# Designing an antibody against acyl-CoA-binding domain-containing protein 6

Target sequence: MGLKEEFEEHAEKVNTLTELPSNEDLLILYGLYKQAKFGPVDTSRPGMFSMKERAKWDAWKAVEGKSSEEAMNDYITKVKQLLEVAASKAST

Starting antibody Fv, with each chain numbered sequentially: VH: EVQLLESGGGLVQPGGSLRLTCATSGFTLSRSNTSWVRQAPGKGLEWVSSYDRFYEDYYYADSVKGRFTISRDNSKSTLSLHMNSLRAEDSALYFCAKSSGKRKKGPQFTSWGQGTLVTVSS VL: DIQMTQSPSTLSASVGDRVTITCRASQSLSNLLAWYQQKPGKAPKLLIYTVSNLYSGVPSRFSGSGSGTEFTLTISSLQPDDFATYYCQHKRYGLSTFGQGTKVEIK

In silico complex, binder last:
Amino acid sequence: MGLKEEFEEHAEKVNTLTELPSNEDLLILYGLYKQAKFGPVDTSRPGMFSMKERAKWDAWKAVEGKSSEEAMNDYITKVKQLLEVAASKAST
Amino acid sequence: EVQLLESGGGLVQPGGSLRLTCATSGFTLSRSNTSWVRQAPGKGLEWVSSYDRFYEDYYYADSVKGRFTISRDNSKSTLSLHMNSLRAEDSALYFCAKSSGKRKKGPQFTSWGQGTLVTVSS
Amino acid sequence: DIQMTQSPSTLSASVGDRVTITCRASQSLSNLLAWYQQKPGKAPKLLIYTVSNLYSGVPSRFSGSGSGTEFTLTISSLQPDDFATYYCQHKRYGLSTFGQGTKVEIK
Repeated sequence: MGLKEEFEEHAEKVNTLTELPSNEDLLILYGLYKQAKFGPVDTSRPGMFSMKERAKWDAWKAVEGKSSEEAMNDYITKVKQLLEVAASKAST
Repeated sequence: EVQLLESGGGLVQPGGSLRLTCATSGFTLSRSNTSWVRQAPGKGLEWVSSYDRFYEDYYYADSVKGRFTISRDNSKSTLSLHMNSLRAEDSALYFCAKSSGKRKKGPQFTSWGQGTLVTVSS
Repeated sequence: DIQMTQSPSTLSASVGDRVTITCRASQSLSNLLAWYQQKPGKAPKLLIYTVSNLYSGVPSRFSGSGSGTEFTLTISSLQPDDFATYYCQHKRYGLSTFGQGTKVEIK
């Protein structure tokens, strides 16, 4: 299975989490996901009345230096960590 | 029971606008992946747009980017598709659909409305 | 972008026949592939998800297989209720793509 295929499968696996990750983890995943799919952010930072959209934009901007492959690998690693934590909680 | 009911279709001239509405029940809209899919008369299915609940982000087919906007009103349990700069090729039956959010279901469309017809004709 | 082509476009068959529909992609795909059945005037119904998993309530005569660029839907013994149009669908990067459809008709 290739890297792109593994990335896509893990991008869908996050939908199996019953508890949402922390806002910090969600933003990390979001930035890596957008960088992997679309490359560096190409829009202007949203205005101050769009605080959620600004946080998402900032998370994407923060990873703009990563290659698509690096972003995919980091994303997969982060999703695996979250799934492992969720599986550990379910077993108790 | 999950239900979706589309409305707002009609006849419109090229360059015009329409707002389609999908009334939903039997699930929590704010925590669900939802989509618009269209089908031109006698043609196949074409995905139009989606909301991804996990990233709270919106996706659009290249054919509609910049012209269509999907939105949600969670308090009224409605999904909307605002369509601008309509073209003849946008004429279709428009379905709203829900994806399952549970294990082993994946990203496929498990529940569909019956559709609302949009006709773009001069 | 991904092109998905179904073959055949139209298939004539008799009740009891084994029917195979192929979905071919322009690039290698993940397992996020599904099959839908649609009858005239009705919304599509999900048959198969993640290549080979039967959706709840779908008869066991339906099966799916494949990987990479080629996927198949098989109906082991065609029934009167199975005359319909069938679509494959794949999700990639948050985007969905449907095949053009295969119409299964009475011979």

All structures and binding effects here are model predictions, not experimental findings.

## Step 1

Do heavy phenylalanine 54 to isoleucine, light leucine 32 to phenylalanine and light tyrosine 93 to phenylalanine predict a stronger or weaker binder? A stronger one, and all three carry forward.

Heavy Ile54 keeps the target's hydrophobic Val14 and Leu26, trading Leu20, Pro21 and Leu29 for Asn15. Light Phe32 moves from the target's Glu8 and Glu12 to Glu12 and Lys13, while light Phe93 settles against Ala11 and Tyr33. Heavy Asn33 and Asp52 gain hydrogen bonds to target Asn15, though heavy Asp57 loses its salt bridge to Lys34. No single change can take the credit.

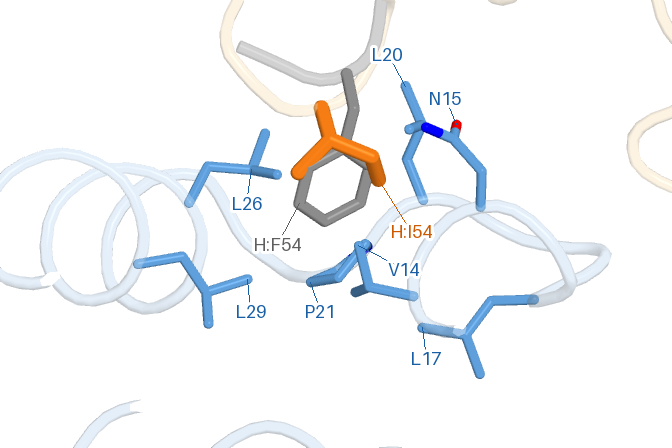
Heavy phenylalanine 54 to isoleucine near target Val14, Asn15 and Leu26, with the old side chain gray, the new orange and the target blue. Each close-up shows one of several predicted models, with close polar atoms joined by dashes; some don't hold up in repeat predictions, and the text doesn't count them.

## Step 2

Is heavy aspartate 57 to glutamate a predicted gain, a loss or neutral? A gain, giving a new running best.

In CDR-H2, the aspartate only grazes target Tyr30 and Lys56. Glutamate packs against Tyr30, hydrogen-bonds to it and restores the Lys34 salt bridge. Its extra methylene probably brings the same charge within better reach.

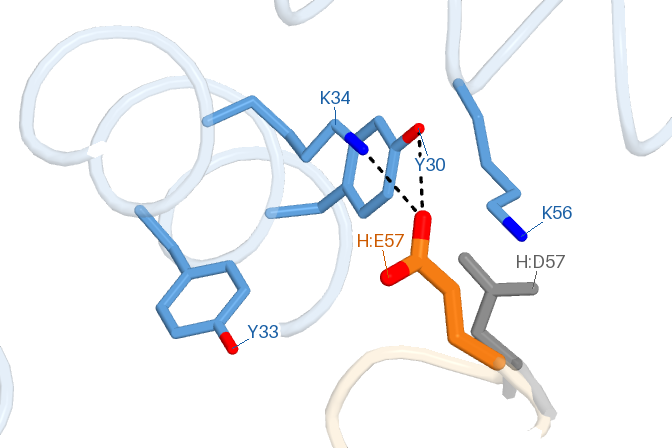
Heavy aspartate 57 to glutamate, with target Tyr30 and Lys34.

## Step 3

Where do heavy aspartate 52 to asparagine, heavy arginine 103 to glutamate and light phenylalanine 32 to leucine land relative to the running best? About on par in predicted binding, so none is kept.

Heavy residue 52 loses its hydrogen bond to target Asn15, heavy 103 loses its bonds to Thr16, Thr18 and Ala86, and light 32 keeps Glu12 but releases Lys13. These losses do not explain the level result.

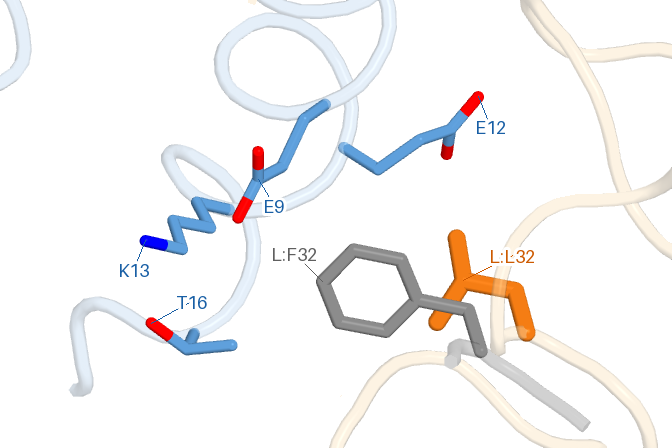
Light phenylalanine 32 to leucine, with target Glu12 and Lys13.

## Step 4

What's the verdict on heavy glutamate 57 to threonine? Unfavourable, with much weaker predicted binding.

Threonine makes no lasting contact, giving up target Tyr30 and the Lys34 salt bridge, and heavy Tyr55 loses its backbone bond to Lys56. A short, neutral side chain apparently supplies neither the reach nor the charge that suits this site.

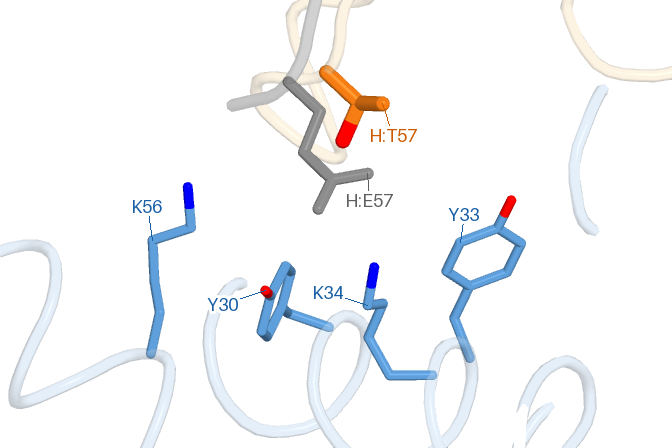
Heavy glutamate 57 to threonine, with target Tyr30 and Lys34.

## Step 5

Is the heavy arginine 103 to leucine variant modelled as stronger or weaker? Neither; it is roughly equivalent and is set aside.

The arginine in CDR-H3 hydrogen-bonds to target Thr16, Thr18 and Ala86. Leucine finds no steady partner, but heavy Gly101 gains a backbone bond to Thr18. That may compensate, and the arginine seems dispensable.

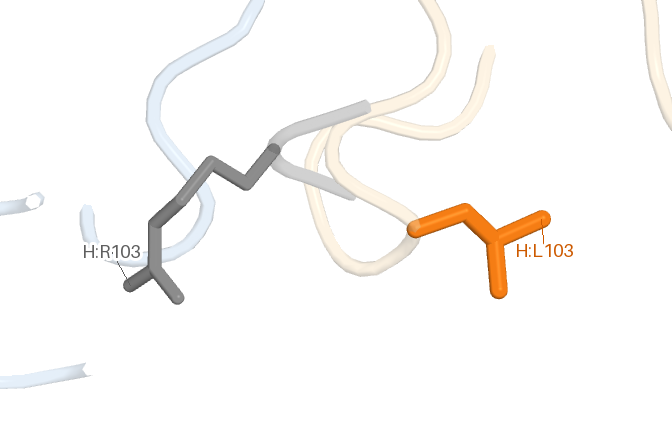
Heavy arginine 103 to leucine, with the old binder laid onto the new pose and no target residue near enough to draw.

## Step 6

Do heavy proline 107 to glycine and light lysine 91 to glycine count as a gain, a loss or neutral? A large predicted loss.

Light Lys91 packs against target Glu12, which heavy Pro107 just brushes; neither glycine holds a contact. Hydrogen bonds to target Ala11, Glu12 and Asn15 also vanish elsewhere, despite new ones such as light Ser30 to Glu12. Glycines may loosen both CDR3 loops, though their effects cannot be separated.

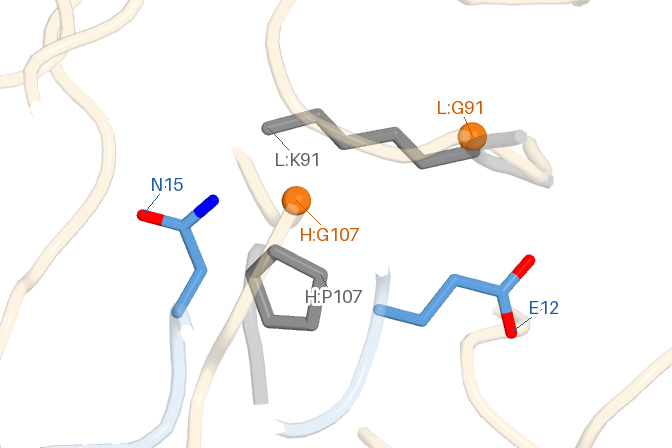
Light lysine 91 to glycine and heavy proline 107 to glycine, with target Glu12 and Asn15.

## Step 7

Where does light glycine 94 to histidine land? About level with the running best in predicted binding, and it is not kept.

The glycine's backbone hydrogen-bonds to target Glu12, whereas histidine merely skims Glu12 and Tyr33. This CDR-L3 position seems to have room for a side chain without needing one.

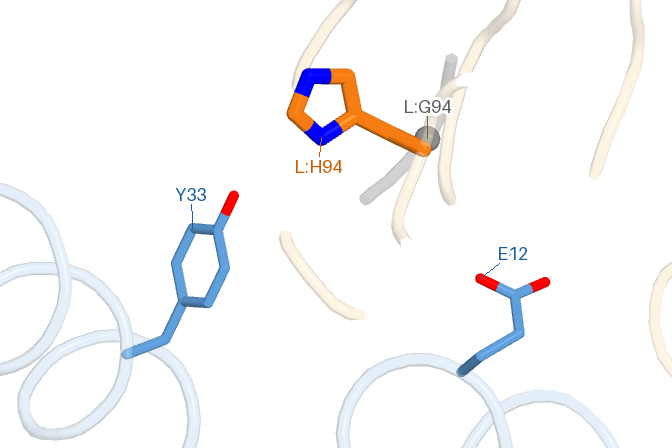
Light glycine 94 to histidine, with target Glu12 and Tyr33.

## Step 8

What's the verdict on heavy asparagine 33 to valine? Strongly unfavourable for predicted binding.

The CDR-H1 asparagine hydrogen-bonds to target Asn15. Valine is similar in size but has no polar group to offer, and hardly meets that residue. Heavy Tyr55 also loses its bond to the Ala11 backbone. Polar pairing appears important here.

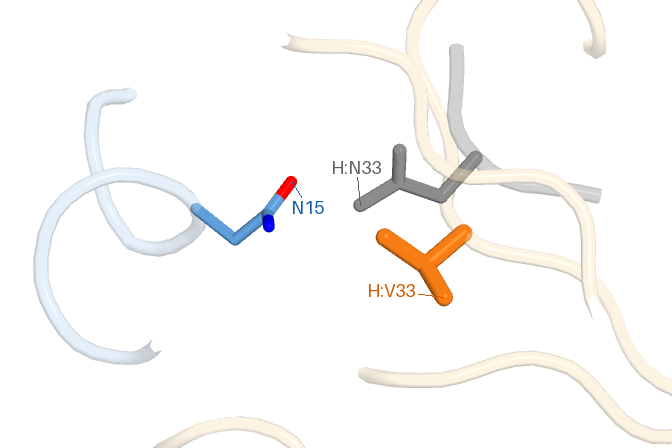
Heavy asparagine 33 to valine, with target Asn15.

## Step 9

Does heavy isoleucine 54 to threonine predict a stronger or weaker binder? A far weaker one.

Threonine hydrogen-bonds to target Asn15 but abandons Val14 and Leu26. The pose shifts, pulling heavy Arg31 off target Leu20 and heavy Tyr55 off Ala11 and Tyr33. Hydrophobic bulk probably seats this loop in a way that the new hydrogen bond cannot.

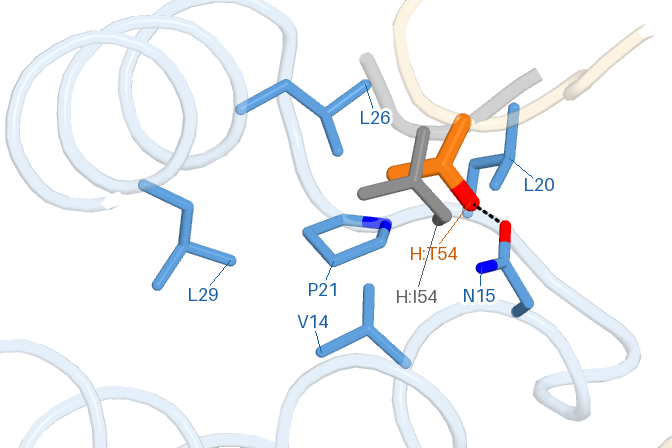
Heavy isoleucine 54 to threonine, with target Val14, Asn15 and Leu26.

## Step 10

Is light phenylalanine 32 to aspartate a gain, a loss or neutral? A predicted loss.

The CDR-L1 ring lies against target Glu12 and Lys13. Aspartate loses Lys13 and puts a negative charge beside Glu12, so repulsion and reduced packing may both contribute. The heavy chain also loses hydrogen bonds to target Asn15 and Ala11.

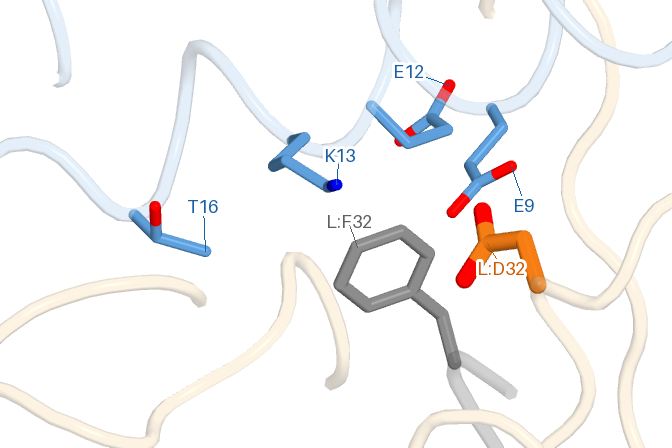
Light phenylalanine 32 to aspartate, with target Glu12 and Lys13.

## Step 11

Where do heavy glycine 101 to proline and heavy arginine 103 to leucine land relative to the running best? Above it in predicted binding, and both carry forward.

Proline trades the glycine's backbone bond to target Thr18 for packing along Thr16, Leu17 and Thr18. Leucine keeps the arginine's backbone bond to Thr16, drops those to Thr18 and Ala86, and nestles against Leu17, Ala86 and Ala87. Heavy Lys104 now engages target Thr16 and Leu83. Since leucine alone is neutral in step 5, proline probably helps, perhaps by stiffening CDR-H3 so that its neighbours can pack.

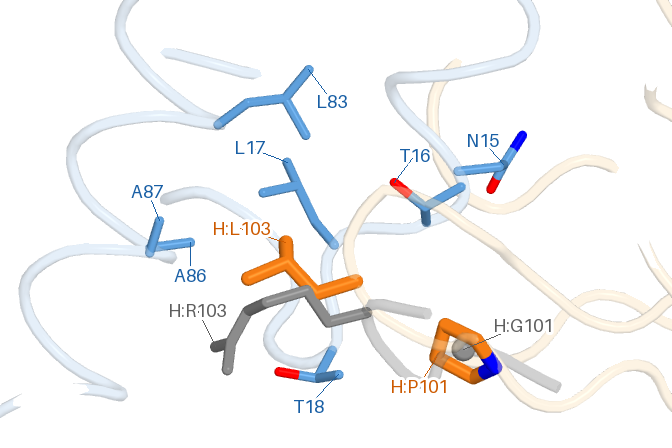
Heavy glycine 101 to proline and arginine 103 to leucine, with target Thr16, Leu17, Thr18 and Ala86.

## Step 12

What's the verdict on heavy arginine 53 to methionine, glutamate 56 to tryptophan and glutamate 57 to aspartate? Unfavourable, with far weaker predicted binding.

Methionine keeps target Leu20 but loses the arginine's hydrogen bonds to Asn15 and Leu17. Tryptophan adds packing on Leu26 and Leu27 but forfeits the Lys52 salt bridge, and aspartate scarcely reaches Lys34. Added hydrophobic contact apparently cannot offset the combined polar losses.

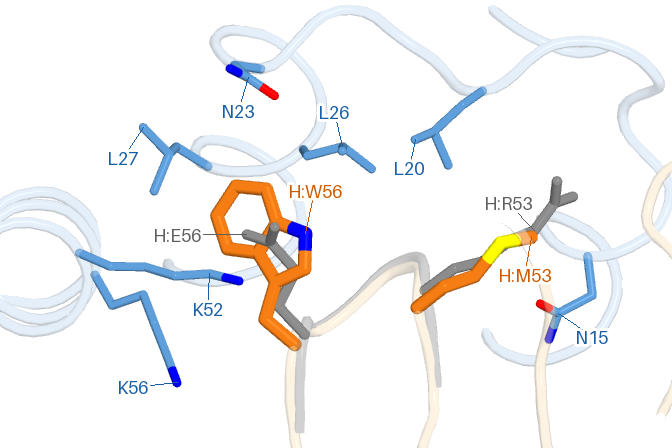
Heavy arginine 53 to methionine and glutamate 56 to tryptophan, with target Asn15, Leu20, Leu26 and Lys52.

## Step 13

Do heavy tyrosine 59 to phenylalanine, light phenylalanine 93 to leucine and light glycine 94 to glutamate predict a stronger or weaker binder? Neither, so the running best stands.

Heavy residue 59 loses only a faint contact with target Tyr33. Light Leu93 holds Ala11 and Tyr33 but releases Phe7 and Lys37. Light Glu94 exchanges a backbone bond to Glu12 for a hydrogen bond to Tyr33 and a salt bridge to Lys37. Gains and losses may cancel.

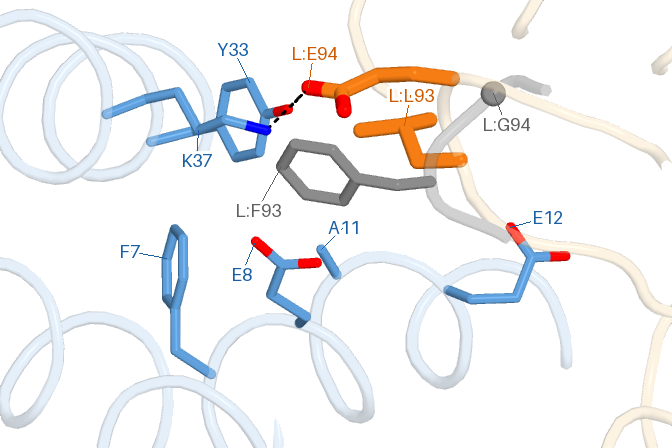
Light phenylalanine 93 to leucine and glycine 94 to glutamate, with target Phe7, Tyr33 and Lys37.

## Step 14

Are heavy lysine 105 to arginine and light arginine 92 to leucine a gain, a loss or neutral? Neutral in the prediction, and neither is kept.

Both side chains at heavy 105 only brush target Thr16. Light 92 goes from grazing Glu12 to packing on Glu8, while CDR-H3 loses some contact with Thr16, Leu17 and Ala87. Both positions look peripheral.

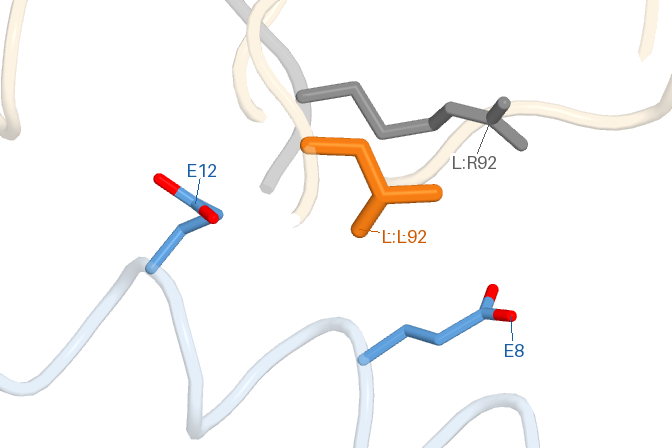
Light arginine 92 to leucine, with target Glu8 and Glu12.

## Step 15

Where does light phenylalanine 32 to isoleucine land? Below the running best in predicted binding.

The ring by now spans target Glu12, Lys13 and Thr16; isoleucine reaches only Glu12. CDR-H3 also loses contacts with Thr16, Leu17 and Leu83. A broad, flat side chain may cover this helix better, although leucine is tolerated alongside other changes in step 3.

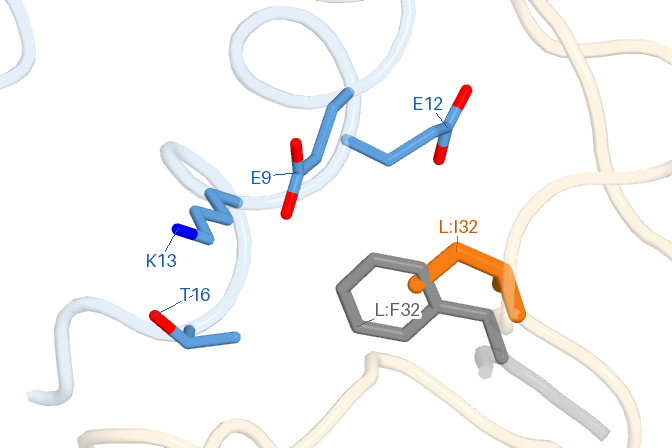
Light phenylalanine 32 to isoleucine, with target Glu12, Lys13 and Thr16.

## Step 16

What's the verdict on heavy aspartate 52 to phenylalanine, heavy glutamate 57 to aspartate and light phenylalanine 93 to threonine? Very unfavourable for predicted binding.

Heavy Phe52 cannot keep the hydrogen bond to target Asn15, and neighbouring heavy Arg53 loses hold of Asn15 and Leu20. Heavy Asp57 leaves Tyr30 and Lys34 for a salt bridge with Lys56. Light Thr93 adds a hydrogen bond to Tyr33 but releases Phe7 and Lys37. Disruption around Asn15 is a plausible cause, but no change is isolated.

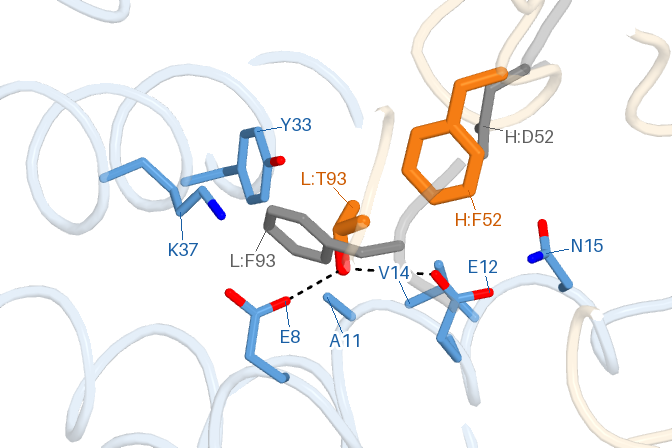
Heavy aspartate 52 to phenylalanine and light phenylalanine 93 to threonine, with target Ala11, Asn15 and Tyr33.

## Step 17

Is the heavy tyrosine 55 to methionine variant modelled as stronger or weaker? Neither; it is about equal and is not kept.

Tyrosine hydrogen-bonds to target Ala11 and Tyr75 and packs against Tyr33 and Tyr75. Methionine drops those bonds, packs along Tyr30, Tyr33 and Lys34, and keeps the backbone bond to Lys56. Filling this space may matter more than having a hydroxyl.

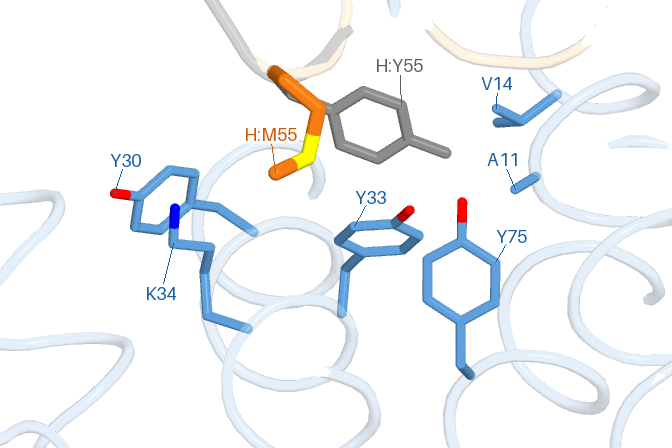
Heavy tyrosine 55 to methionine, with target Tyr30, Tyr33 and Tyr75.

## What the predictions favor

The best design comes from step 11 and is predicted, with a confidently modelled interface, to bind far better than the start. It carries heavy Ile54, Glu57, Pro101 and Leu103, plus light Phe32 and Phe93.

Final sequence: VH: EVQLLESGGGLVQPGGSLRLTCATSGFTLSRSNTSWVRQAPGKGLEWVSSYDRIYEEYYYADSVKGRFTISRDNSKSTLSLHMNSLRAEDSALYFCAKSSPKLKKGPQFTSWGQGTLVTVSS VL: DIQMTQSPSTLSASVGDRVTITCRASQSLSNFLAWYQQKPGKAPKLLIYTVSNLYSGVPSRFSGSGSGTEFTLTISSLQPDDFATYYCQHKRFGLSTFGQGTKVEIK

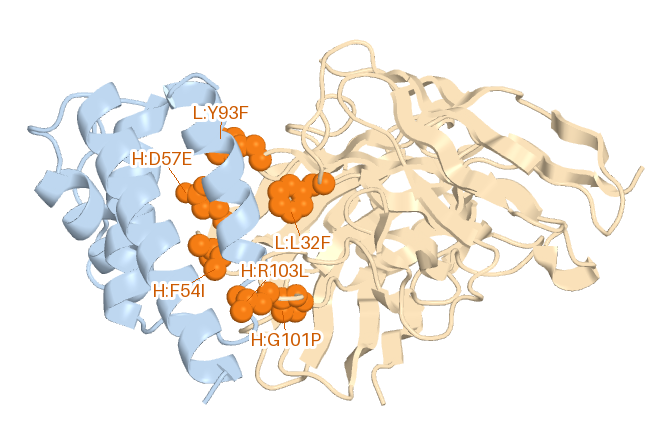
The final complex, with the target pale blue, the binder pale orange and side chains that differ from the start as orange spheres.

The predictions favor polar partners around target Asn15, especially heavy Asn33, supported by heavy Asp52 and Arg53. Beside them, heavy 54 needs hydrophobic bulk against target Val14 and Leu26, and heavy 55 accepts tyrosine or methionine against Tyr33. Target Lys34 is best met by a long acidic side chain at heavy 57, while heavy Glu56 pairs with Lys52.

In CDR-H3, proline 101 together with leucine 103 suits the target's Thr16 to Thr18 stretch and nearby Ala86 and Ala87. In the light chain, phenylalanine 32 covers target Glu12 and Lys13, lysine 91 pairs with Glu12, and a hydrophobic residue 93 rests on Ala11 and Tyr33.

The predictions argue against valine at heavy 33, threonine at heavy 54 or 57, aspartate or isoleucine at light 32, glycines at heavy 107 and light 91 together, and trading several of CDR-H2's polar contacts for hydrophobic bulk.